The target is 7,8-dihydroneopterin aldolase.

Target sequence: MYKIKINNMKFHSYIGVYQEEKKIGQNIEIDLIISLSKKIIKDDDITSTLSYGDCYRKIEEIVKASNVDLLETLALEIIEEIKKLNDKIESVQVNIRKLAVPINGIFDSVEIQIKD

Starting binder sequence: GMTIEELLKEARRLLKEGKYEELADVLIELIRKMLEKIIEEYGPIPEKTWDDRNKAMSYILMLREGIKTPEPLKEMQEFLDKFAKKYFGLN

Here is the predicted structure of the unmutated complex.
């Protein structure tokens, strides 16, 4: 088993329950972690591995189109669509960080993590 | 409606006068207008504006959640004074 990670992808997103989130949008950060079988790597063949460019473009498409209320819903949509890209994917984890939160406190972000 | 410069001046006046409920409403409108202009001018994902946009959006959400006491509002005003100078050339 090996992993492909795309770390700290930055997007402008219209997700959230607040009017300003849905109308103005907000910055989010996403990590993608894909677990694959080593068996798909054969003979230094680029066609035998998953394209992380395709993964990034798929996530970008989903995020740009989404206006869901919950980060969890967005994460589940991403996992579902990423799994469709290659039937050799064993698992997908998505981390989503919300960088604007209605909390008067000292921290960097709120993050959710979902693996399936 | 009011321009960014007019809203900034009104916010300063309301803070000085201790009119915190009115100040919260003006800050929401001020931050909203500034964010819309920044996104229009710099695009949705320029790293130069990333941290400032995150903080500005957090302040809108805090105001919507009813955080309207003097210390947080003063901190918001200080940030917005710097934000206005940095991106709009306003003093």
């Amino acid at each position: 088993m090996y992993k492909i990670k795309i770390n700290n992808m930055k997007f402008h997103s219209y997700i959230g329950v607040y009017q300003e989130e849905k109308k103005i949008g907000q910055n989010i950060e996403i990590d993608l972690i894909i677990s694959l079988s080593k068996k798909i790597i054969k003979d230094d063949d680029i066609t035998s591995t998953l394209s992380y460019g395709d993964c990034y473009r798929k996530i970008e498409e989903i995020v740009k189109a989404s206006n869901v209320d919950l980060l969890e819903t967005l994460a589940l949509e991403i996992i579902e669509e990423i799994k469709k890209l290659n039937d050799k994917i064993e698992s997908v984890q998505v981390n989503i960080r919300k960088l604007a939160v209605p909390i008067n406190g000292i921290f960097d972000s709120v993050e959710i993590q979902i693996k399936d | 409606g009011m321009t960014i410069e007019e809203l900034l001046k009104e916010a300063r006046r309301l803070l000085k006068e201790g009119k915190y409920e009115e100040l919260a409403d003006v800050l929401i409108e001020l931050i909203r207008k500034m964010l819309e202009k920044i996104i229009e001018e710099y695009g949705p994902i320029p790293e130069k504006t990333w941290d400032d946009r995150n903080k500005a959006m957090s302040y809108i959400l805090m105001l919507r959640e009813g955080i309207k006491t003097p210390e947080p509002l003063k901190e918001m005003q200080e940030f917005l004074d710097k934000f206005a100078k940095k991106y709009f050339g306003l003093n």

Nothing here rests on a binding measurement; every structure and effect is a prediction.

The first variant changes binder isoleucine 60 to tryptophan, leucine 61 to isoleucine and methionine 62 to tyrosine, all in helix 3. On the target, Ile60 touches Glu20, Leu61 lies against Tyr18, Glu21 and Ala100 to Pro102, and Met62 covers Pro102 to Asn104. Predicted affinity decreases sharply, and the binder cannot be placed reliably. The added aromatic bulk may not fit, but no single substitution can be blamed. The starting binder remains the working design.

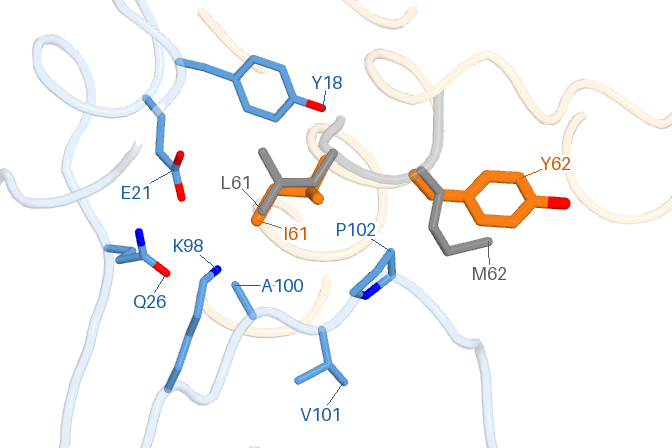
Leucine 61 to isoleucine and methionine 62 to tyrosine near target Tyr18, Glu21 and Ala100 to Pro102, with old side chains gray, new ones orange and target residues blue. These views use one predicted model apiece and draw its polar contacts as dashes; only those that persist from model to model count as bonds in the text.

The next variant changes arginine 32 to valine in helix 2 and isoleucine 45 to leucine in the following loop. Arg32 rests on target Ile24, close to the positive Lys23, while Ile45 meets target Lys10 and Phe11. The pair is expected to help and is carried forward. Val32 keeps the Ile24 contact, Leu45 reaches target Phe11 and His12, and binder Glu36 gains a salt bridge to Lys23. Relief of charge repulsion is a plausible cause.

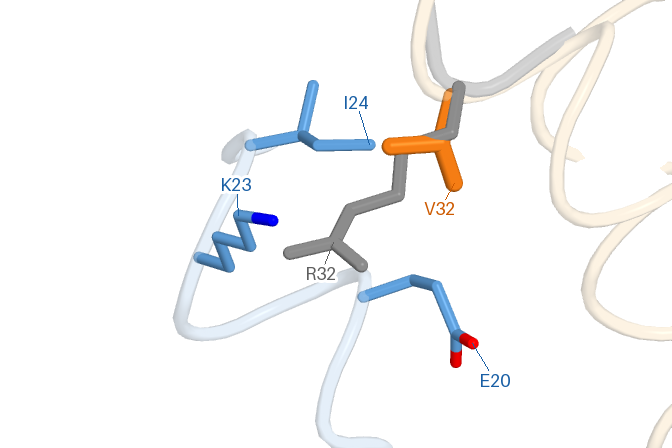
Arginine 32 to valine, with target Glu20, Lys23 and Ile24.

Leucine 35 to lysine, arginine 53 to lysine and isoleucine 60 to methionine follow. The old residues respectively touch target Ile24, hydrogen-bond to Asn27 and touch Glu20. Predicted affinity falls, so the working design stands. Lys35 hydrogen-bonds to target His12, Tyr14 and the Ile24 backbone, Lys53 keeps the Asn27 bond, and Met60 adds Ile24. However, the binder shifts and Glu36 loses its salt bridge. The new polar contacts may not repay that loss and the cost of stripping water from a lysine.

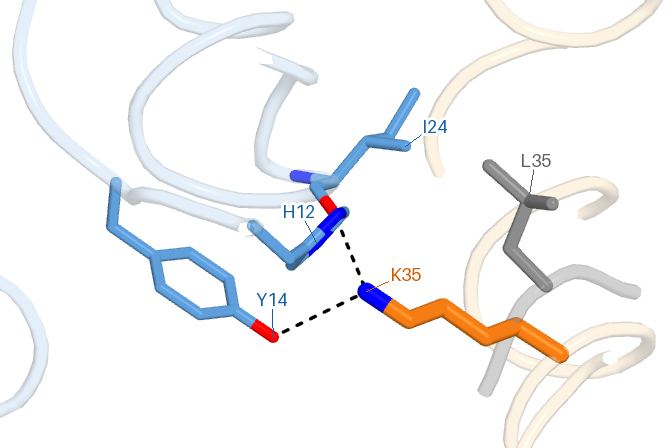
Leucine 35 to lysine near target His12, Tyr14 and Ile24, with the old binder superimposed on the new pose.

Proline 72 to leucine alters a helix 4 residue that only grazes target Asn104. This is expected to help, and Leu72 enters the working design. It too only grazes Asn104, while binder Met57 gains target Glu21, and binder Arg53 and Asn54 lose their hydrogen bonds to Asn27. The contacts do not explain the gain; replacing proline may steady the helix.

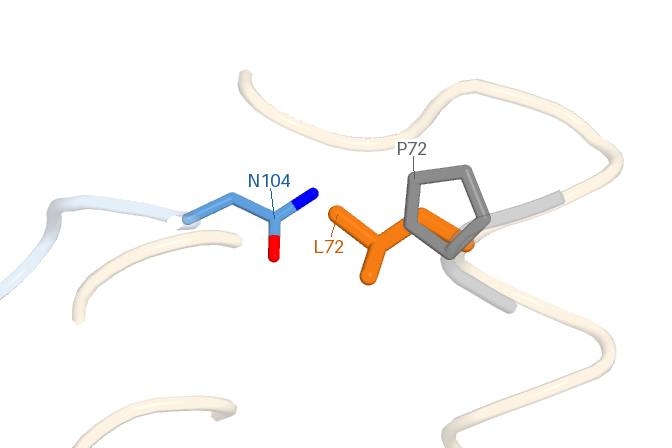
Proline 72 to leucine beside target Asn104.

Valine 32 to glutamate and isoleucine 60 to asparagine replace side chains that lie against target Ile24 and Glu20, respectively. A large decrease in predicted affinity results, and neither is kept. Glu32 forms a salt bridge with target Lys23 and Asn60 still touches Glu20, but binder Met57 leaves Ile24 and Leu61 leaves Glu21. Making both positions polar probably weakens the packing around this target helix.

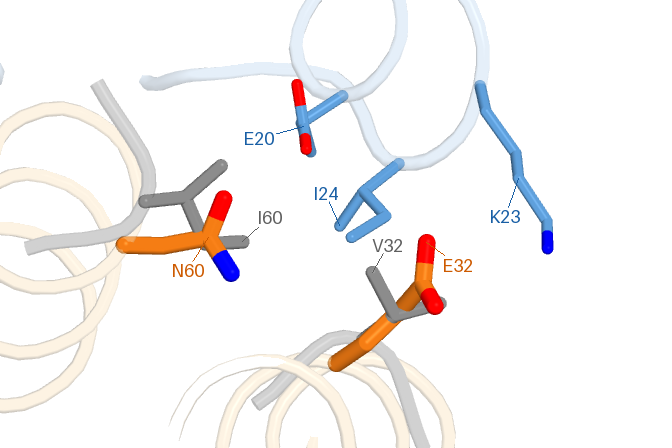
Valine 32 to glutamate and isoleucine 60 to asparagine, with target Glu20, Lys23 and Ile24.

Another variant combines methionine 62 to valine, glutamate 65 to glutamine and isoleucine 67 to methionine. Met62 covers target Pro102 to Asn104, Glu65 hydrogen-bonds to Tyr18 and lies against it and Pro102, and Ile67 brushes Pro102. The set is expected to hurt and is dropped. Val62 keeps the same partners, Gln65 keeps the hydrogen bond but not the packing on Tyr18, and Met67 brushes Asn104. Looser packing or valine's poor helix propensity could be responsible.

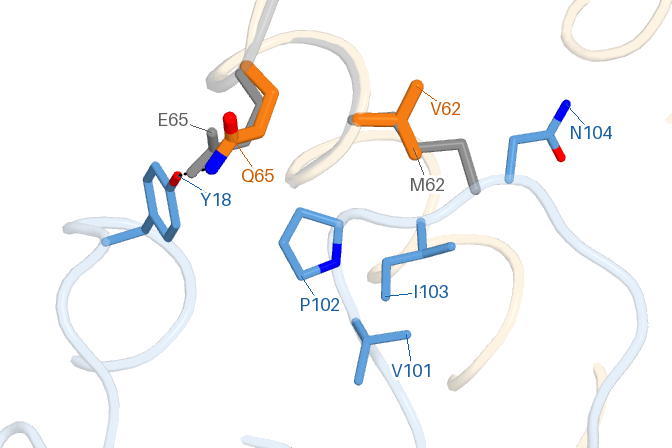
Methionine 62 to valine and glutamate 65 to glutamine, with target Tyr18 and Val101 to Asn104.

Methionine 57 to arginine acts on a helix 3 residue lying among target Glu21, Ile24 and Ala100. Predicted affinity drops steeply, and methionine stays. Arg57 hydrogen-bonds to the target Gly25 backbone and touches Gln26 and Ala100, but leaves Glu21 and Ile24. This lone substitution suggests that the site needs nonpolar packing, which a charged group with a hydrogen bond cannot replace.

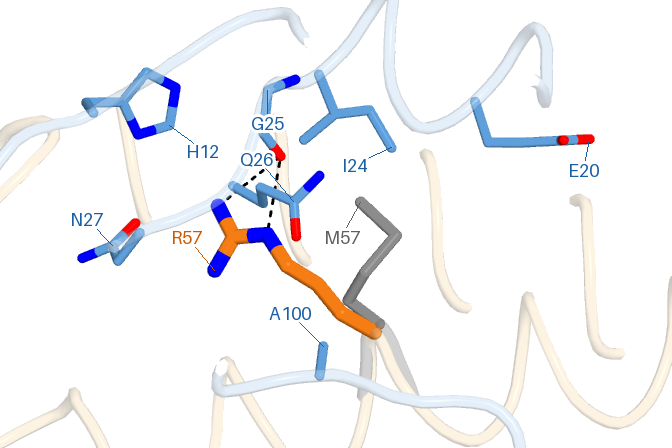
Methionine 57 to arginine, with target Glu20, Ile24 to Asn27 and Ala100.

Tryptophan 50 to tyrosine, isoleucine 60 to valine and glutamate 75 to lysine come next. Trp50, in helix 3, rests on target Lys10, Asn27 and Leu99, Ile60 touches Glu20, and Glu75 has no lasting target contact. Predicted affinity is essentially unchanged, as is the working design. Tyr50 trades Lys10 for a hydrogen bond to target Glu29, Val60 retains Glu20, and Lys75 stays clear. Both smaller side chains seem tolerated, though opposing effects could cancel.

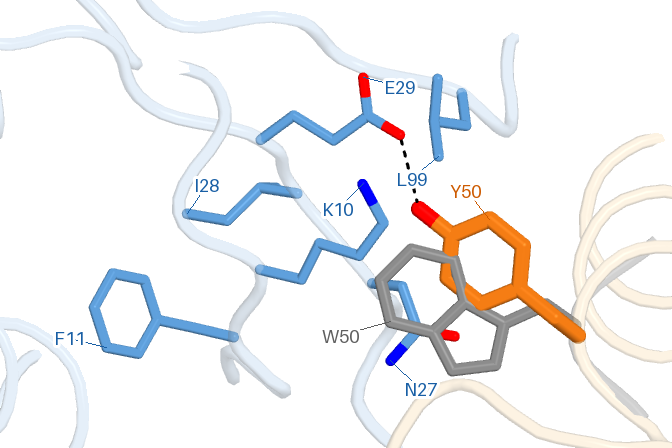
Tryptophan 50 to tyrosine, with target Lys10, Asn27, Glu29 and Leu99.

Leucine 61 to isoleucine is then paired with methionine 62 to leucine and glutamate 65 to aspartate. The old residues together cover target Tyr18, Glu21 and Val101 to Asn104. These substitutions are expected to hurt and are set aside. Ile61 exchanges target Val101 for Ala100, Leu62 keeps its partners, and Asp65 hydrogen-bonds to Tyr18 without packing against it. Binder Ser58 loses its bond to the Val101 backbone. Side-chain shape and reach appear to matter here even when the chemistry is conserved.

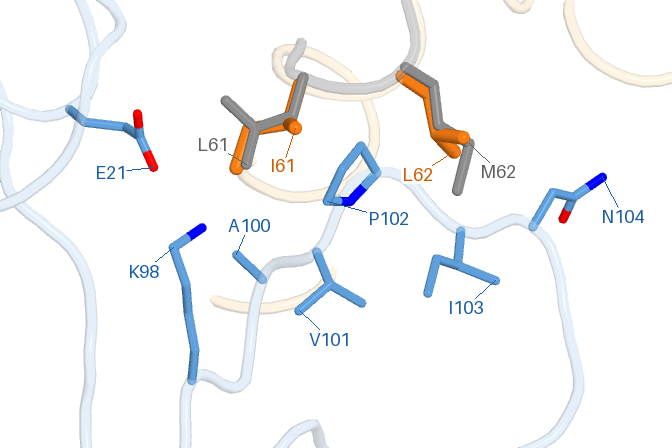
Leucine 61 to isoleucine and methionine 62 to leucine, with target Glu21 and Ala100 to Asn104.

A further variant makes leucine 15 to isoleucine, tryptophan 50 to tyrosine and arginine 53 to asparagine. Leu15, in helix 1, has no steady target partner, Trp50 rests on target Lys10, Asn27 and Leu99, and Arg53 now only skims His12 and Asn27. Predicted affinity increases, and all three join the working design. Tyr50 holds the same partners and hydrogen-bonds to target Glu29, Asn53 skims Asn27, and Ile15 remains out of contact. Binder Asn54 regains its Asn27 bond, and the Pro44 backbone bonds to target His12. Less bulk may let the binder settle against the target strands, though the contributions are not separable.

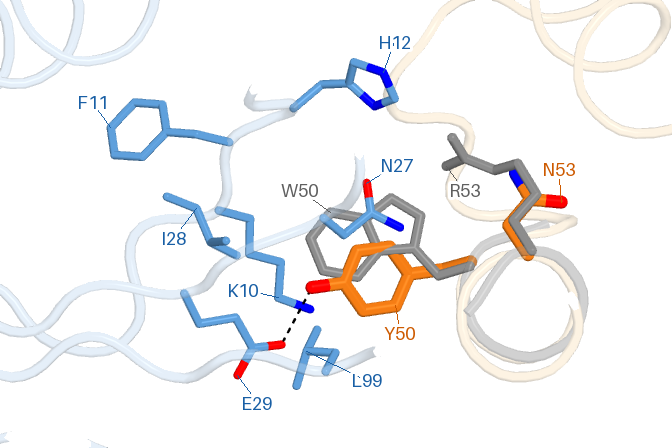
Tryptophan 50 to tyrosine and arginine 53 to asparagine, with target Lys10, His12, Asn27, Glu29 and Leu99.

Valine 32, isoleucine 38 and proline 46 are each changed to alanine. Of these, only Val32 consistently touches the target, at Ile24. The trio is expected to help and is retained. Ala32 makes only glancing contact with Ile24, and the other two remain clear. Binder Glu36 now lies against Ile24, while the Pro44 backbone bond and a Leu45 contact move from target His12 to Asn27. Any benefit probably comes indirectly, through this repositioning.

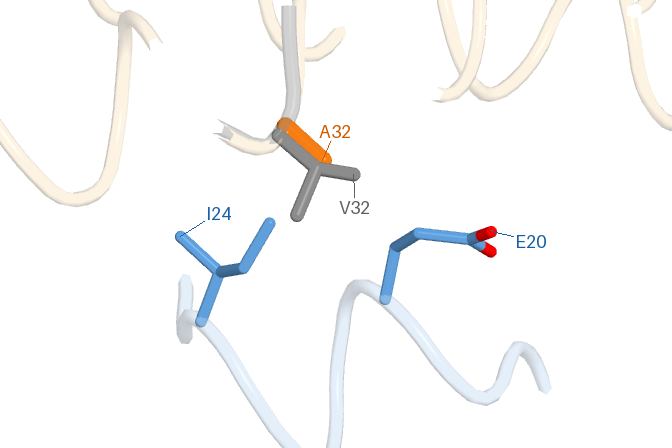
Valine 32 to alanine, with target Glu20 and Ile24.

Leucine 35 to methionine, isoleucine 60 to lysine and leucine 72 to phenylalanine affect residues touching target Ile24, Glu20 and Asn104, respectively. Predicted affinity decreases greatly, and the variant is discarded. Each contact survives, and Lys60 adds a salt bridge to Glu20 and reaches Ile24. Yet binder Glu36 and Met57 both lose Ile24, and the Lys23 salt bridge disappears. The long lysine may displace better partners.

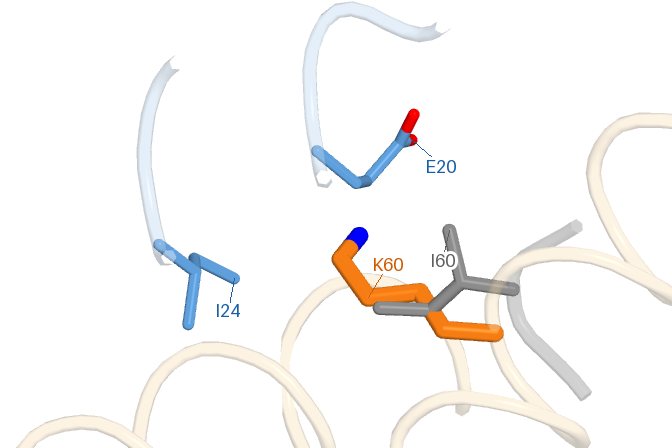
Isoleucine 60 to lysine, with target Glu20 and Ile24.

Next come isoleucine 28 to valine, isoleucine 39 to lysine and leucine 61 to proline. In helix 2, Ile28 grazes target Glu20 and Ile39 grazes His12 and Ile24; Leu61 lies among Tyr18, Glu21 and Ala100 to Pro102. The combination is expected to hurt badly and is not kept. Val28 touches Glu20, and Lys39 meets His12 and bonds to the Ile24 backbone, but Pro61 gives up Glu21 and Ala100. Binder Glu36 again loses its salt bridge. Proline lacks a backbone amide hydrogen and probably distorts helix 3.

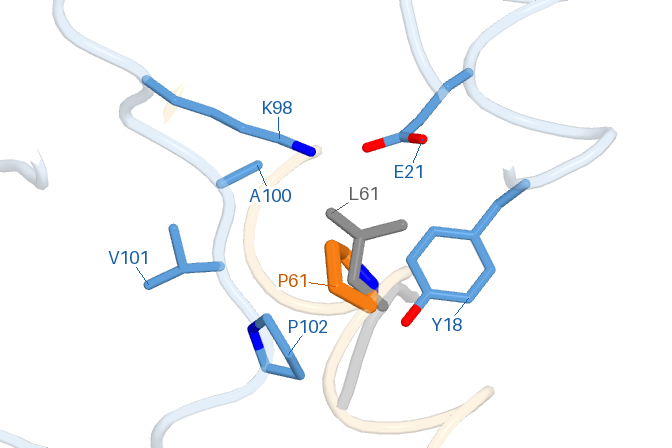
Leucine 61 to proline, with target Tyr18, Glu21 and Ala100 to Pro102.

Leucine 45 to methionine accompanies methionine 62 to alanine and arginine 64 to tyrosine. Leu45 touches target Lys10, Phe11 and Asn27, Met62 spans Pro102 to Asn104, and Arg64 lies on Tyr18 and salt-bridges Glu20. Predicted affinity declines, leaving the working design in place. Met45 swaps Asn27 for His12, Ala62 reaches only Pro102, and Tyr64 replaces the salt bridge with a hydrogen bond. Binder Tyr50 also loses its Glu29 bond. Reduced loop coverage and the missing charge pair are both plausible causes.

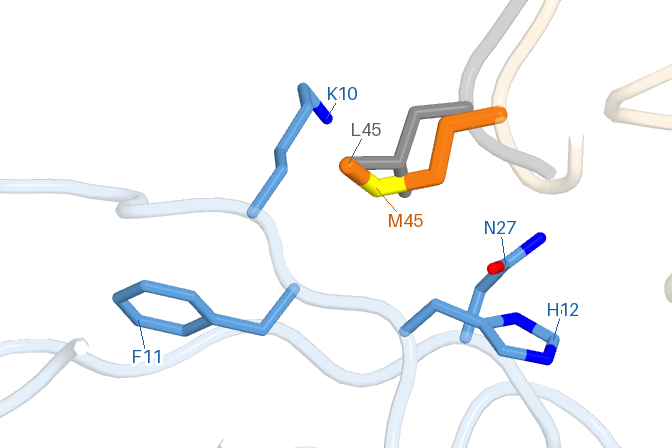
Leucine 45 to methionine, with target Lys10, Phe11, His12 and Asn27.

Serine 58 to threonine is combined with leucine 61 to isoleucine and leucine 72 to asparagine. Ser58 hydrogen-bonds to the target Val101 backbone, Leu61 includes Val101 among its partners, and Leu72 rests on Asn104. This variant is expected to hurt and is dropped. Thr58 touches Ala100 instead, Ile61 loses Val101, Asn72 only skims Asn104, and binder Met62 loses Ile103 and Asn104. Two β-branched residues in the helix may fit this target loop poorly.

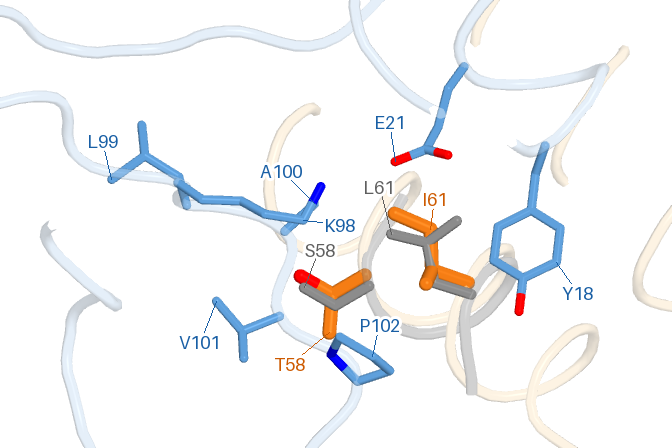
Leucine 61 to isoleucine and serine 58 to threonine, with target Tyr18, Glu21 and Ala100 to Pro102.

Tyrosine 50 to tryptophan, serine 58 to alanine and leucine 72 to valine alter residues that hydrogen-bond to target Glu29, hydrogen-bond to the Val101 backbone and touch Asn104, respectively. Predicted affinity holds roughly level, and the working design is kept. Trp50 lies against Lys10, Asn27, Glu29 and Leu99, Ala58 touches Ala100, and Val72 brushes Asn104. Neither hydrogen bond appears essential, perhaps because packing compensates.

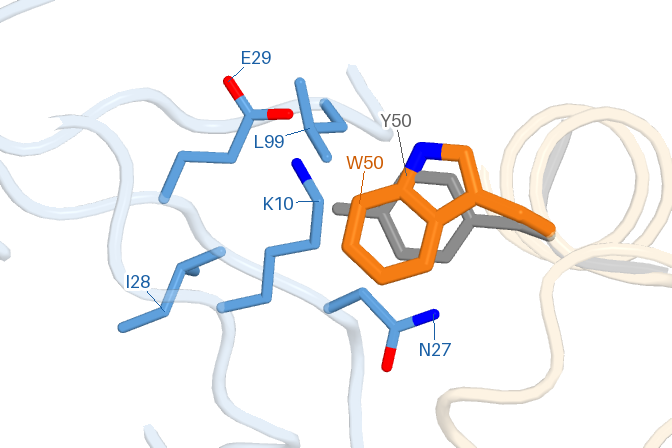
Tyrosine 50 to tryptophan, with target Lys10, Asn27, Glu29 and Leu99.

The best design overall is the variant that introduced the three alanines. It differs from the start by Ile15, Ala32, Ala38, Leu45, Ala46, Tyr50, Asn53 and Leu72, its interface is modelled with confidence, and its predicted affinity is far higher.

Final binder sequence: GMTIEELLKEARRLIKEGKYEELADVLIELIAKMLEKAIEEYGPLAEKTYDDNNKAMSYILMLREGIKTPELLKEMQEFLDKFAKKYFGLN

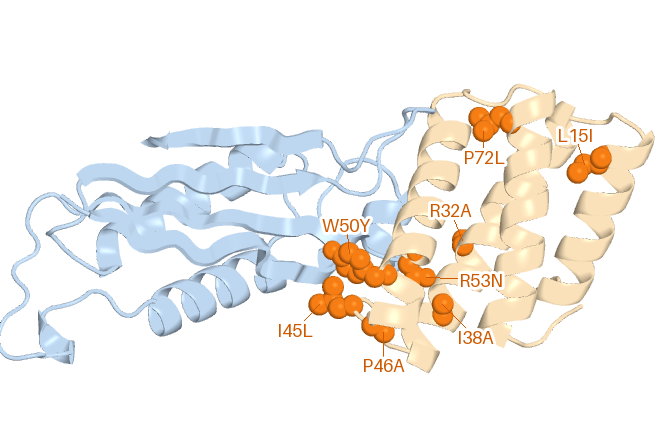
The final complex, with the target pale blue, the binder pale orange and side chains that differ from the start as orange spheres.

The predictions favor a binder whose helix 3 carries a largely nonpolar interface: Met57 against target Ile24 and Ala100, Leu61 between Tyr18 and the Ala100 to Pro102 loop, and Met62 along Pro102 to Asn104. On the target strands, they favor Leu45 and an aromatic residue at binder position 50, either tyrosine or tryptophan, with Asn54 hydrogen-bonding to target Asn27. Binder positions 32 and 58 suit small residues, 35 suits leucine, 60 suits isoleucine or valine, and 72 does better with leucine than proline. The favored polar pairs join binder Glu36 to target Lys23, Arg64 to Glu20 and Glu65 to Tyr18.

The clearest thing to avoid is arginine at binder position 57. Evidence from combined substitutions also argues against charge at 32, lysine at 35, long or polar residues at 60, and isoleucine or proline at 61. A new salt bridge or hydrogen bond is not expected to help when it costs packing around target Ile24.